Q: The target is an anti-sigma factor antagonist from Paracoccaceae, possibly one domain of it: MEFDINASDGATIITVQAARIDAAVAIRFKDLMQEATDGLDGRIILDLTQVDFIDSSGLGAIVASMKQLQPGQKLELASLNTNVDKVFRLTRMDTVFPIHNDIRTAVSSHAG

The starting design is a 75-residue minibinder: SDEEEVRRRLEDLLDFFDELIELLDPEKREAARRIYDKMAEIAKSPDIEELREGYEELSEKIDAVLRALEEESEQ

Folding the sequences together gives this model.
């Protein structure tokens, strides 16, 4: 699992380069998120375009990454496919995280 | 069956709630673990209405825990 990190219009885009965020990669995910978000300001958009599957450990890793954010950082999500979106709704994750249809929409949003 | 589906949904929420407990500050974990134990017992019930009530209660607890974790990240 690797991250691709790009800046765009005052936001940082973190692209998850893996098909799965599950128990096998949960620790690696948290470590990469901590490294990628350290020292950033403002919006951090997690691009899930490549992600097809997330289990309870993967969801927990995303929440852990939110908890470790510094004041002034905001974690937002983008490009959830149908299966992942359903998991987020059923687990109430959509009540805490701004979720965007795609990166273009996310970047143009004022409150994400 | 409806019972099997509701039970499966409750069990999925329990798995996620278990992950969330480990993210809470230590002073909150004991209370959350007691909620987990209660809901885990309800998940064994043959009564579909008890399962539905358990699902709704756990869903509300998950929402509350997620908000608490969000507030902790803002400190």
């Amino acid at each position: 699992m690797e991250f691709d990190i790009n800046a765009s219009d005052g936001a940082t885009i973190i692209t998850v380069q893996a098909a799965r965020i599950d128990a096998a990669v949960a620790i690696r995910f948290k470590d990469l998120m901590q490294e990628a978000t350290d020292g950033l300001d403002g919006r951090i958009i997690l691009d899930l375009t490549q992600v097809d599957f997330i289990d309870s450990s993967g969801l927990g890793a995303i929440v852990a990454s939110m908890k470790q954010l510094q004041p002034g950082q905001k974690l937002e999500l983008a490009s959830l496919n149908t299966n992942v979106d359903k998991v987020f709704r059923l687990t109430r994750m959509d009540t805490v995280f701004p979720i965007h249809n795609d990166i273009r929409t996310a970047v143009s949003s004022h409150a994400g | 069956s409806d019972e099997e589906e509701v039970r499966r949904r409750l069990e999925d929420l329990l798995d996620f709630f278990d992950e969330l407990i480990e993210l809470l500050d230590p002073e909150k974990r004991e209370a959350a673990r007691r909620i987990y134990d209660k809901m885990a017992e309800i998940a064994k019930s043959p009564d579909i209405e008890e399962l539905r009530e358990g699902y709704e209660e756990l869903s509300e607890k998950i929402d509350a825990v997620l908000r608490a974790l969000e507030e902790e990240s803002e400190q």

Where do they meet?

A: Binder helices 1 and 3 cover a largely helical site. The binder's F16, L20, L23 and L66 meet a hydrophobic patch formed by target L59, V63, A64, M93 and V96. Around it, binder E19 hydrogen-bonds to target S57, D63 forms a salt bridge with target R92, and D25 and E72 pair with target K67. All structures and binding effects here are computed and would need checking by experiment.

Q: What does L20Y do in binder helix 1?

A: Predicted binding is weaker. Leucine rests on target V63, whereas tyrosine meets target T91 in a different pose, suggesting that the ring does not fit the original arrangement.

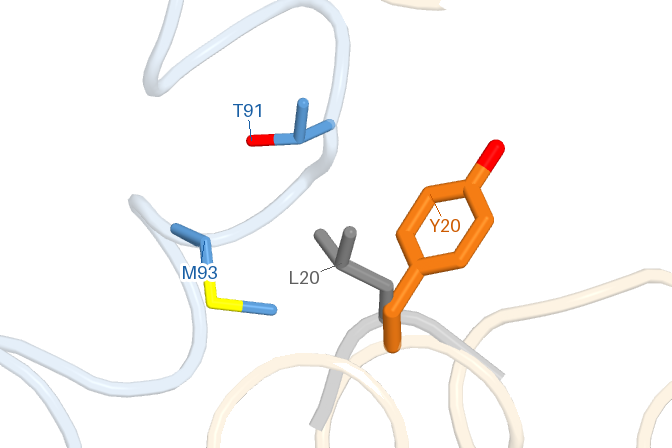
L20Y near target T91 and M93, with the old binder laid onto the new pose (old side chain gray, new orange, target residues blue). In every panel, a dashed line is a polar contact in that particular model; the text counts only contacts that most of the models share.

Q: And L58M+S59Q, in helix 3?

A: The predicted effect is positive, and this variant becomes the baseline. Serine only grazed target R92; the longer glutamine lies against it and hydrogen-bonds to the target's L90 backbone, though binder I62 leaves R92. Position 58 has no steady contact either way, so glutamine is the likelier contributor, but neither mutation is isolated.

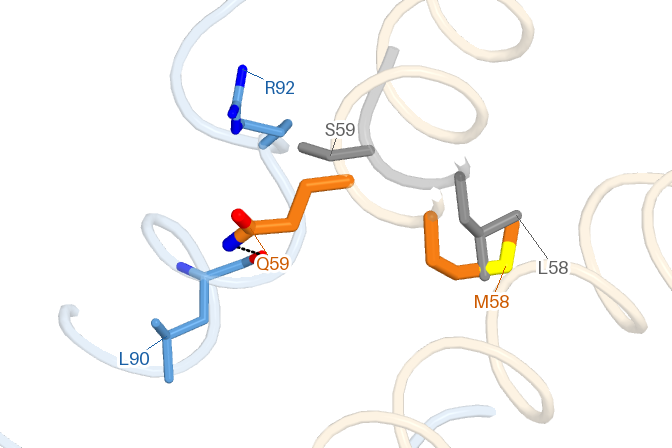
L58M+S59Q with target L90 and R92.

Q: What about L23F+D63F, one in each contacting helix?

A: It brings a large predicted loss. F23 still covers target V63 and A64 but drops the backbone hydrogen bond to target K67, which also loses binder D25's salt bridge. F63 touches target T95 without aspartate's hydrogen bond. Either ring could be responsible.

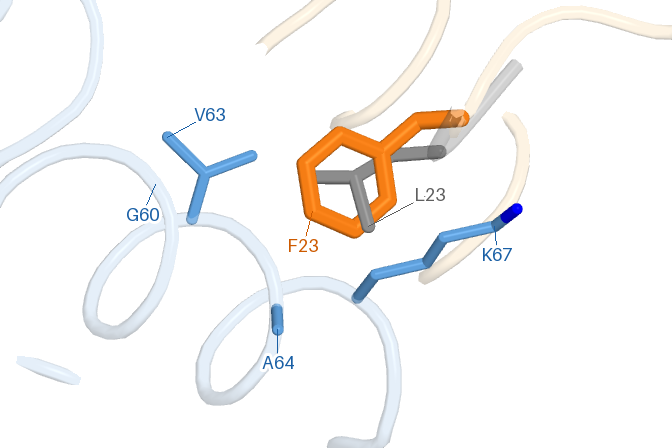
L23F with target G60, V63, A64 and K67.

Q: How does L23E+L66Y fare?

A: Predicted affinity is far lower. Both leucines sat on the hydrophobic patch, and no reliable pose emerges without them. A charge at 23 and a bulky ring at 66 may each suit that surface poorly.

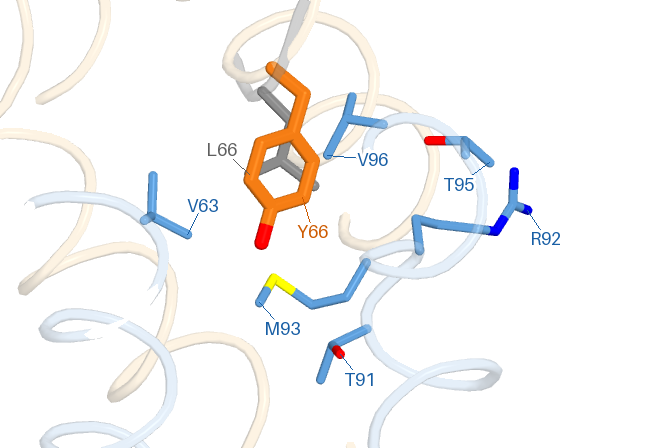
L66Y laid onto the earlier pose, near target V63, M93 and V96.

Q: And L23W alone?

A: Predicted binding is much weaker. Tryptophan keeps none of leucine's contacts with target V63, A64 and K67, and binder Q59 loses its bond to target L90. The indole is probably too large for this spot.

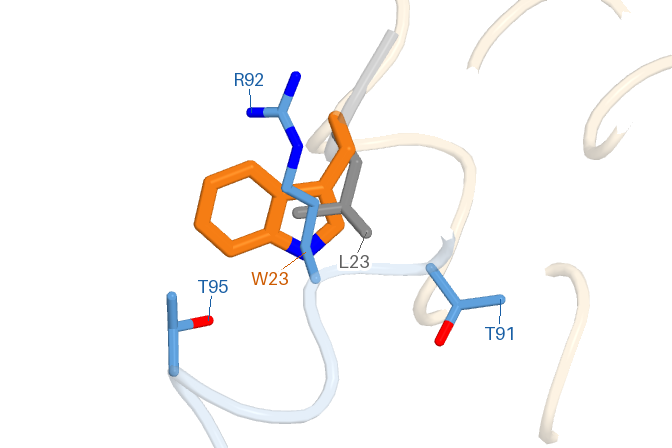
L23W near target T91, R92 and T95, with the old binder laid onto the new pose.

Q: What of D15S+S73A, in helices 1 and 3?

A: The predicted effect is strongly negative. Position 15 still skims target S56, and position 73 still lies against target K67, so the contacts do not explain it.

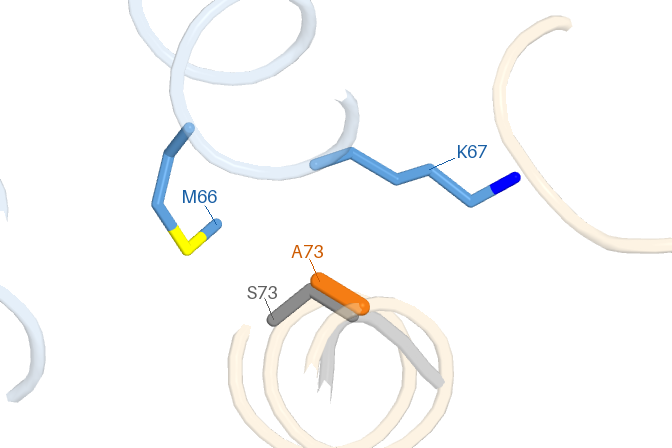
S73A with target M66 and K67.

Q: What happens with Q59W+R67L in helix 3?

A: Predicted affinity is much lower. Tryptophan retains glutamine's contacts with target L90 and R92, while L67 gives up arginine's faint touch on target T95 and V96. Binder I62 and D63 even gain interactions with target R92, leaving the cause unclear.

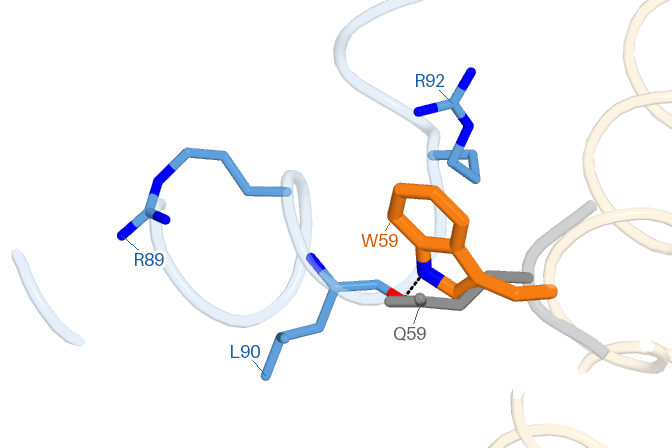
Q59W with target R89, L90 and R92.

Q: And the charge reversal E70K, further along that helix?

A: This is a predicted gain, and K70 joins the baseline. Glutamate simply rested against target V96. Lysine does so too and adds a hydrogen bond to that residue's backbone. Its amine can donate to a carbonyl, as a carboxylate cannot, which plausibly explains the difference.

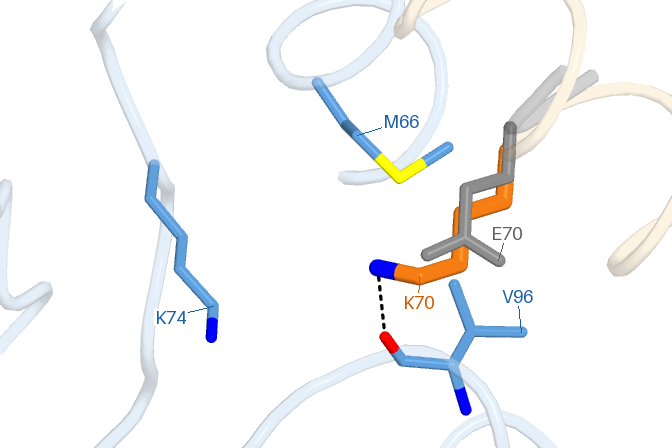
E70K with target M66, K74 and V96.

Q: What does K70W do there?

A: A large predicted loss follows. Lysine's hold on target V96 gives way to a complex that cannot be placed with confidence. A rigid ring may be unable to stand in for a flexible chain ending in an amine.

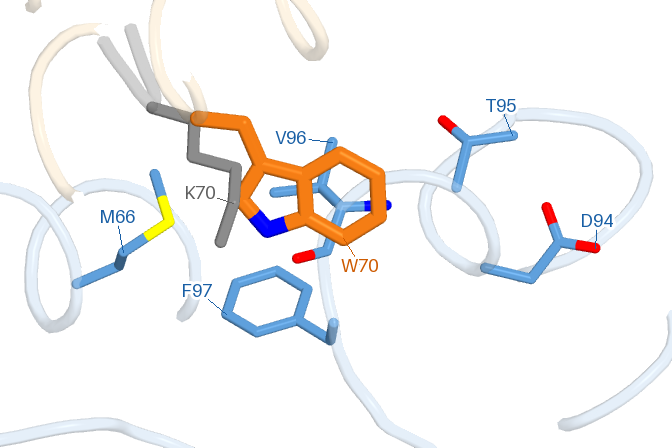
K70W laid onto the earlier pose, near target M66, T95 and V96.

Q: How about L20A+L23I in helix 1?

A: Predicted binding is weaker. Alanine no longer reaches target V63, although I23 keeps leucine's contacts and adds packing against target G60 and K67. Binder L66 also leaves V63, and hydrogen bonds to target L90 and T95 disappear. New contacts with target R92 apparently do not compensate.

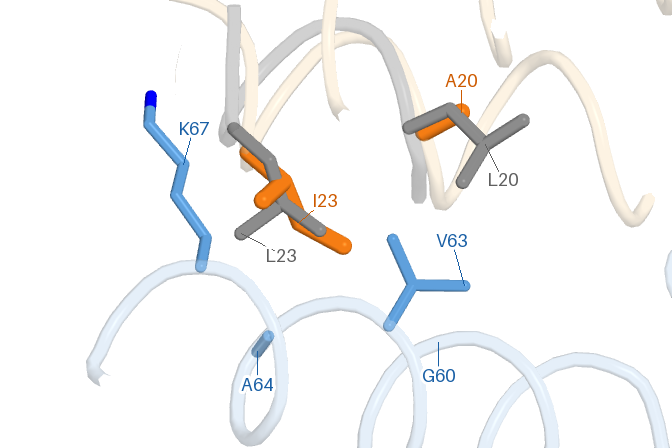
L20A+L23I with target G60, V63, A64 and K67.

Q: And L66N+E72R in helix 3?

A: The predicted effect is strongly negative. Asparagine bonds to the target's T91 backbone and keeps V96, but abandons V63, R92 and M93. Target K67 loses its salt bridges to binder positions 72 and 25. Lost hydrophobic cover and lost charge pairing could both contribute.

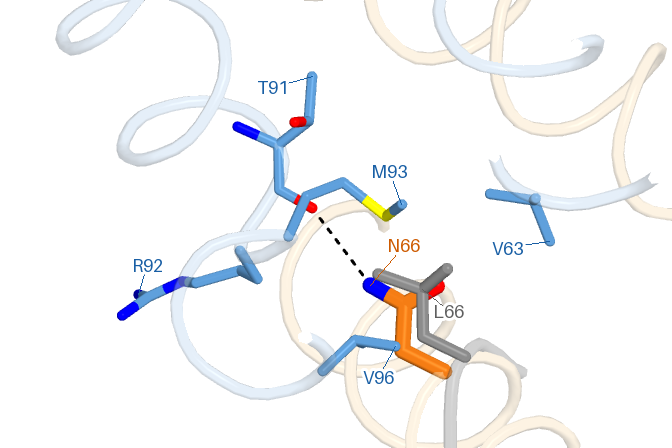
L66N with target V63, T91, M93 and V96.

Q: What does D12N change in helix 1?

A: Predicted binding is about the same, so the baseline stays. Aspartate only brushed target S56 and asparagine has no steady partner, suggesting that this charge matters little.

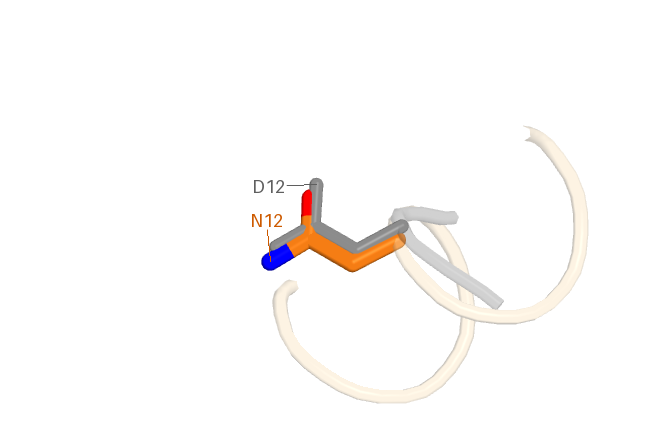
D12N, with no target residue close enough to draw.

Q: And E19L, on the same helix?

A: Predicted affinity is lower. Glutamate hydrogen-bonded to target S57; leucine cannot, and leans on target S56 instead. Binder F16 also loses target V63, and either loss may matter.

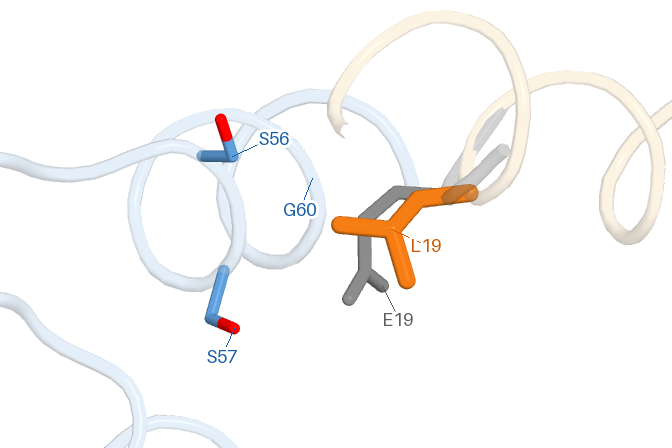
E19L with target S56, S57 and G60.

Q: What about L69F in helix 3?

A: Predicted binding is far weaker. Leucine lay against target K67, but phenylalanine finds no lasting contact. The pose shifts and binder D25's salt bridge breaks, as though the ring cannot be accommodated beside that lysine.

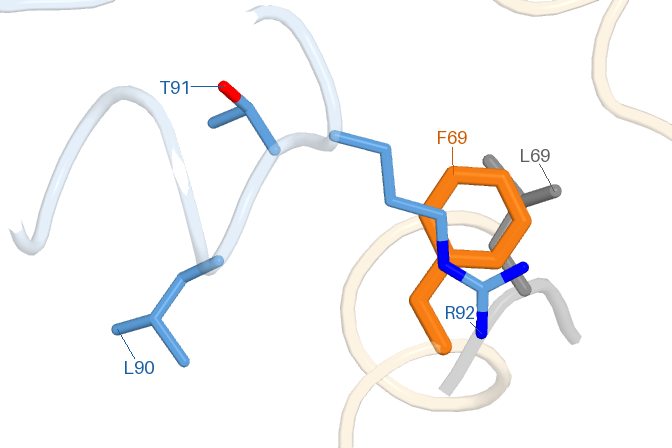
L69F near target L90, T91 and R92, with the old binder laid onto the new pose.

Q: How does E19I+D63V compare?

A: The predicted effect is roughly neutral, and neither mutation is kept. I19 trades target S57 for S56, while V63 in the binder stays on target R92 but loses the bond to target T95. Binder K70's hydrogen bond goes too. A new one from binder Q59 to target R92 may offset these losses.

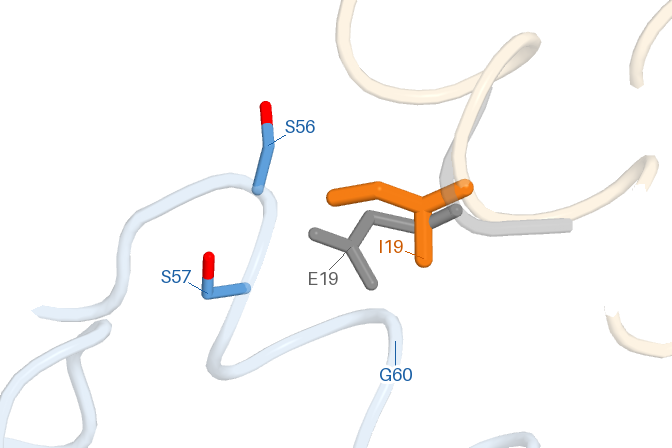
E19I with target S56, S57 and G60.

Q: And K70Y?

A: It gives a large predicted loss. Tyrosine touches target M66 and V96 but lacks lysine's backbone bond, and both salt bridges to target K67 vanish. Aromatic packing seems a poor substitute here.

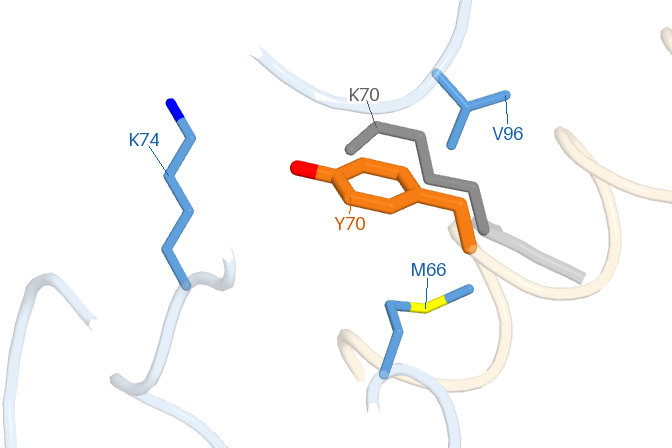
K70Y with target M66, K74 and V96.

Q: What does L66R do?

A: Predicted affinity is far lower. Arginine keeps target M93 and V96 but loses V63 and R92, and several polar links elsewhere rearrange or break. Placing a charge on the hydrophobic patch is probably costly.

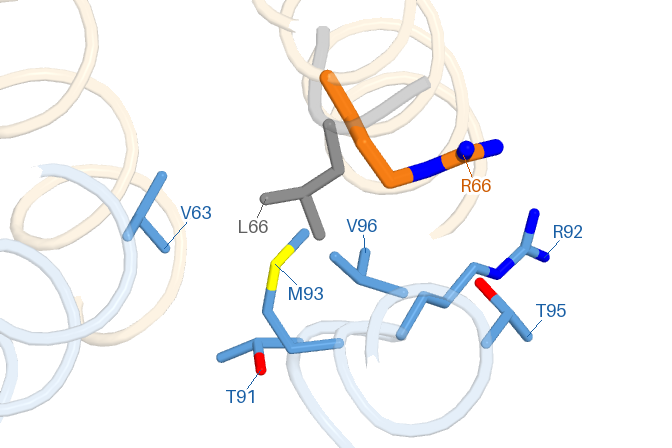
L66R with target V63, R92, M93 and V96.

Q: And F16R in helix 1?

A: The predicted effect is strongly negative. Phenylalanine spanned target L59, V63, T91 and M93; with arginine, the binder has no dependable placement. That mostly nonpolar surface likely offers little to repay stripping water from a charge.

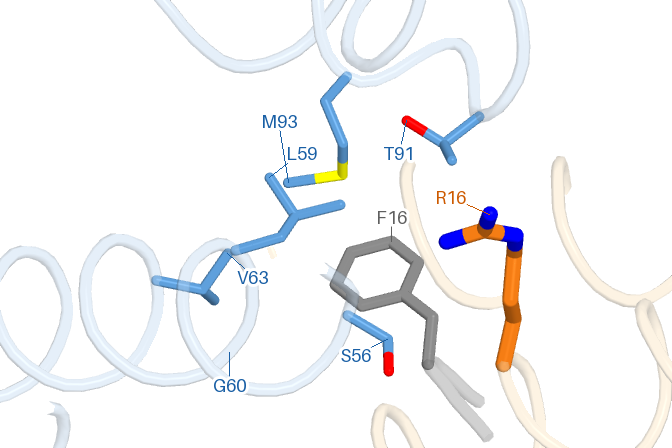
F16R with target L59, V63, T91 and M93.

Q: What about L66M+E72D?

A: Predicted binding is weaker. Methionine preserves leucine's contacts except target R92. The shorter aspartate fails to reach target K67, and binder D25's bridge goes as well. Reach may matter as much as charge, though the two mutations are not separated.

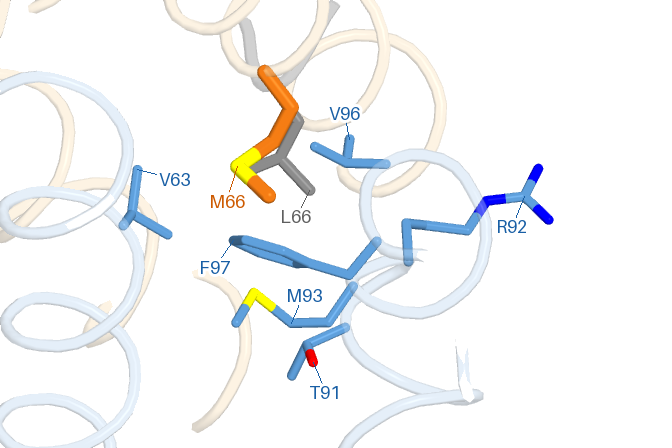
L66M with target V63, R92, M93 and V96.

Q: Which design is best overall?

A: The one carrying L58M+S59Q+E70K, with a confidently modelled interface and far stronger predicted binding than the start: SDEEEVRRRLEDLLDFFDELIELLDPEKREAARRIYDKMAEIAKSPDIEELREGYEEMQEKIDAVLRALKEESEQ

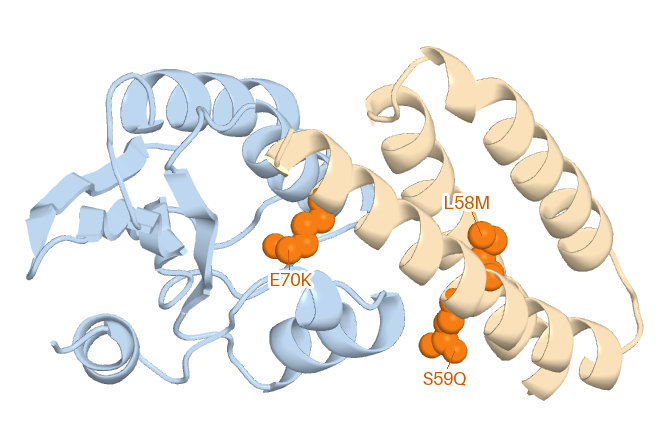
The whole complex, target pale blue and binder pale orange, with L58M, S59Q and E70K as orange spheres.

Q: So what does this target want from a binder?

A: The predictions favor a hydrophobic center, with binder F16 and leucines at 20, 23 and 66 covering the patch around target V63 and M93. At the edge, they favor flexible hydrogen-bond donors that reach the target's backbone: binder K70 to target V96, and binder Q59, introduced alongside M58, to target L90. They also favor surrounding target K67 with the binder's acidic D25 and E72, supported by L69 and the backbone of L23.

Binder position 12 looks tolerant. The hydrogen bonds from binder E19 and D63 seem negotiable, since E19L is a predicted loss but E19I+D63V is neutral. The predictions argue against charges in the hydrophobic center and against aromatic rings at binder positions 20, 23, 69 and 70, where added bulk tends to disturb the pose or contacts elsewhere.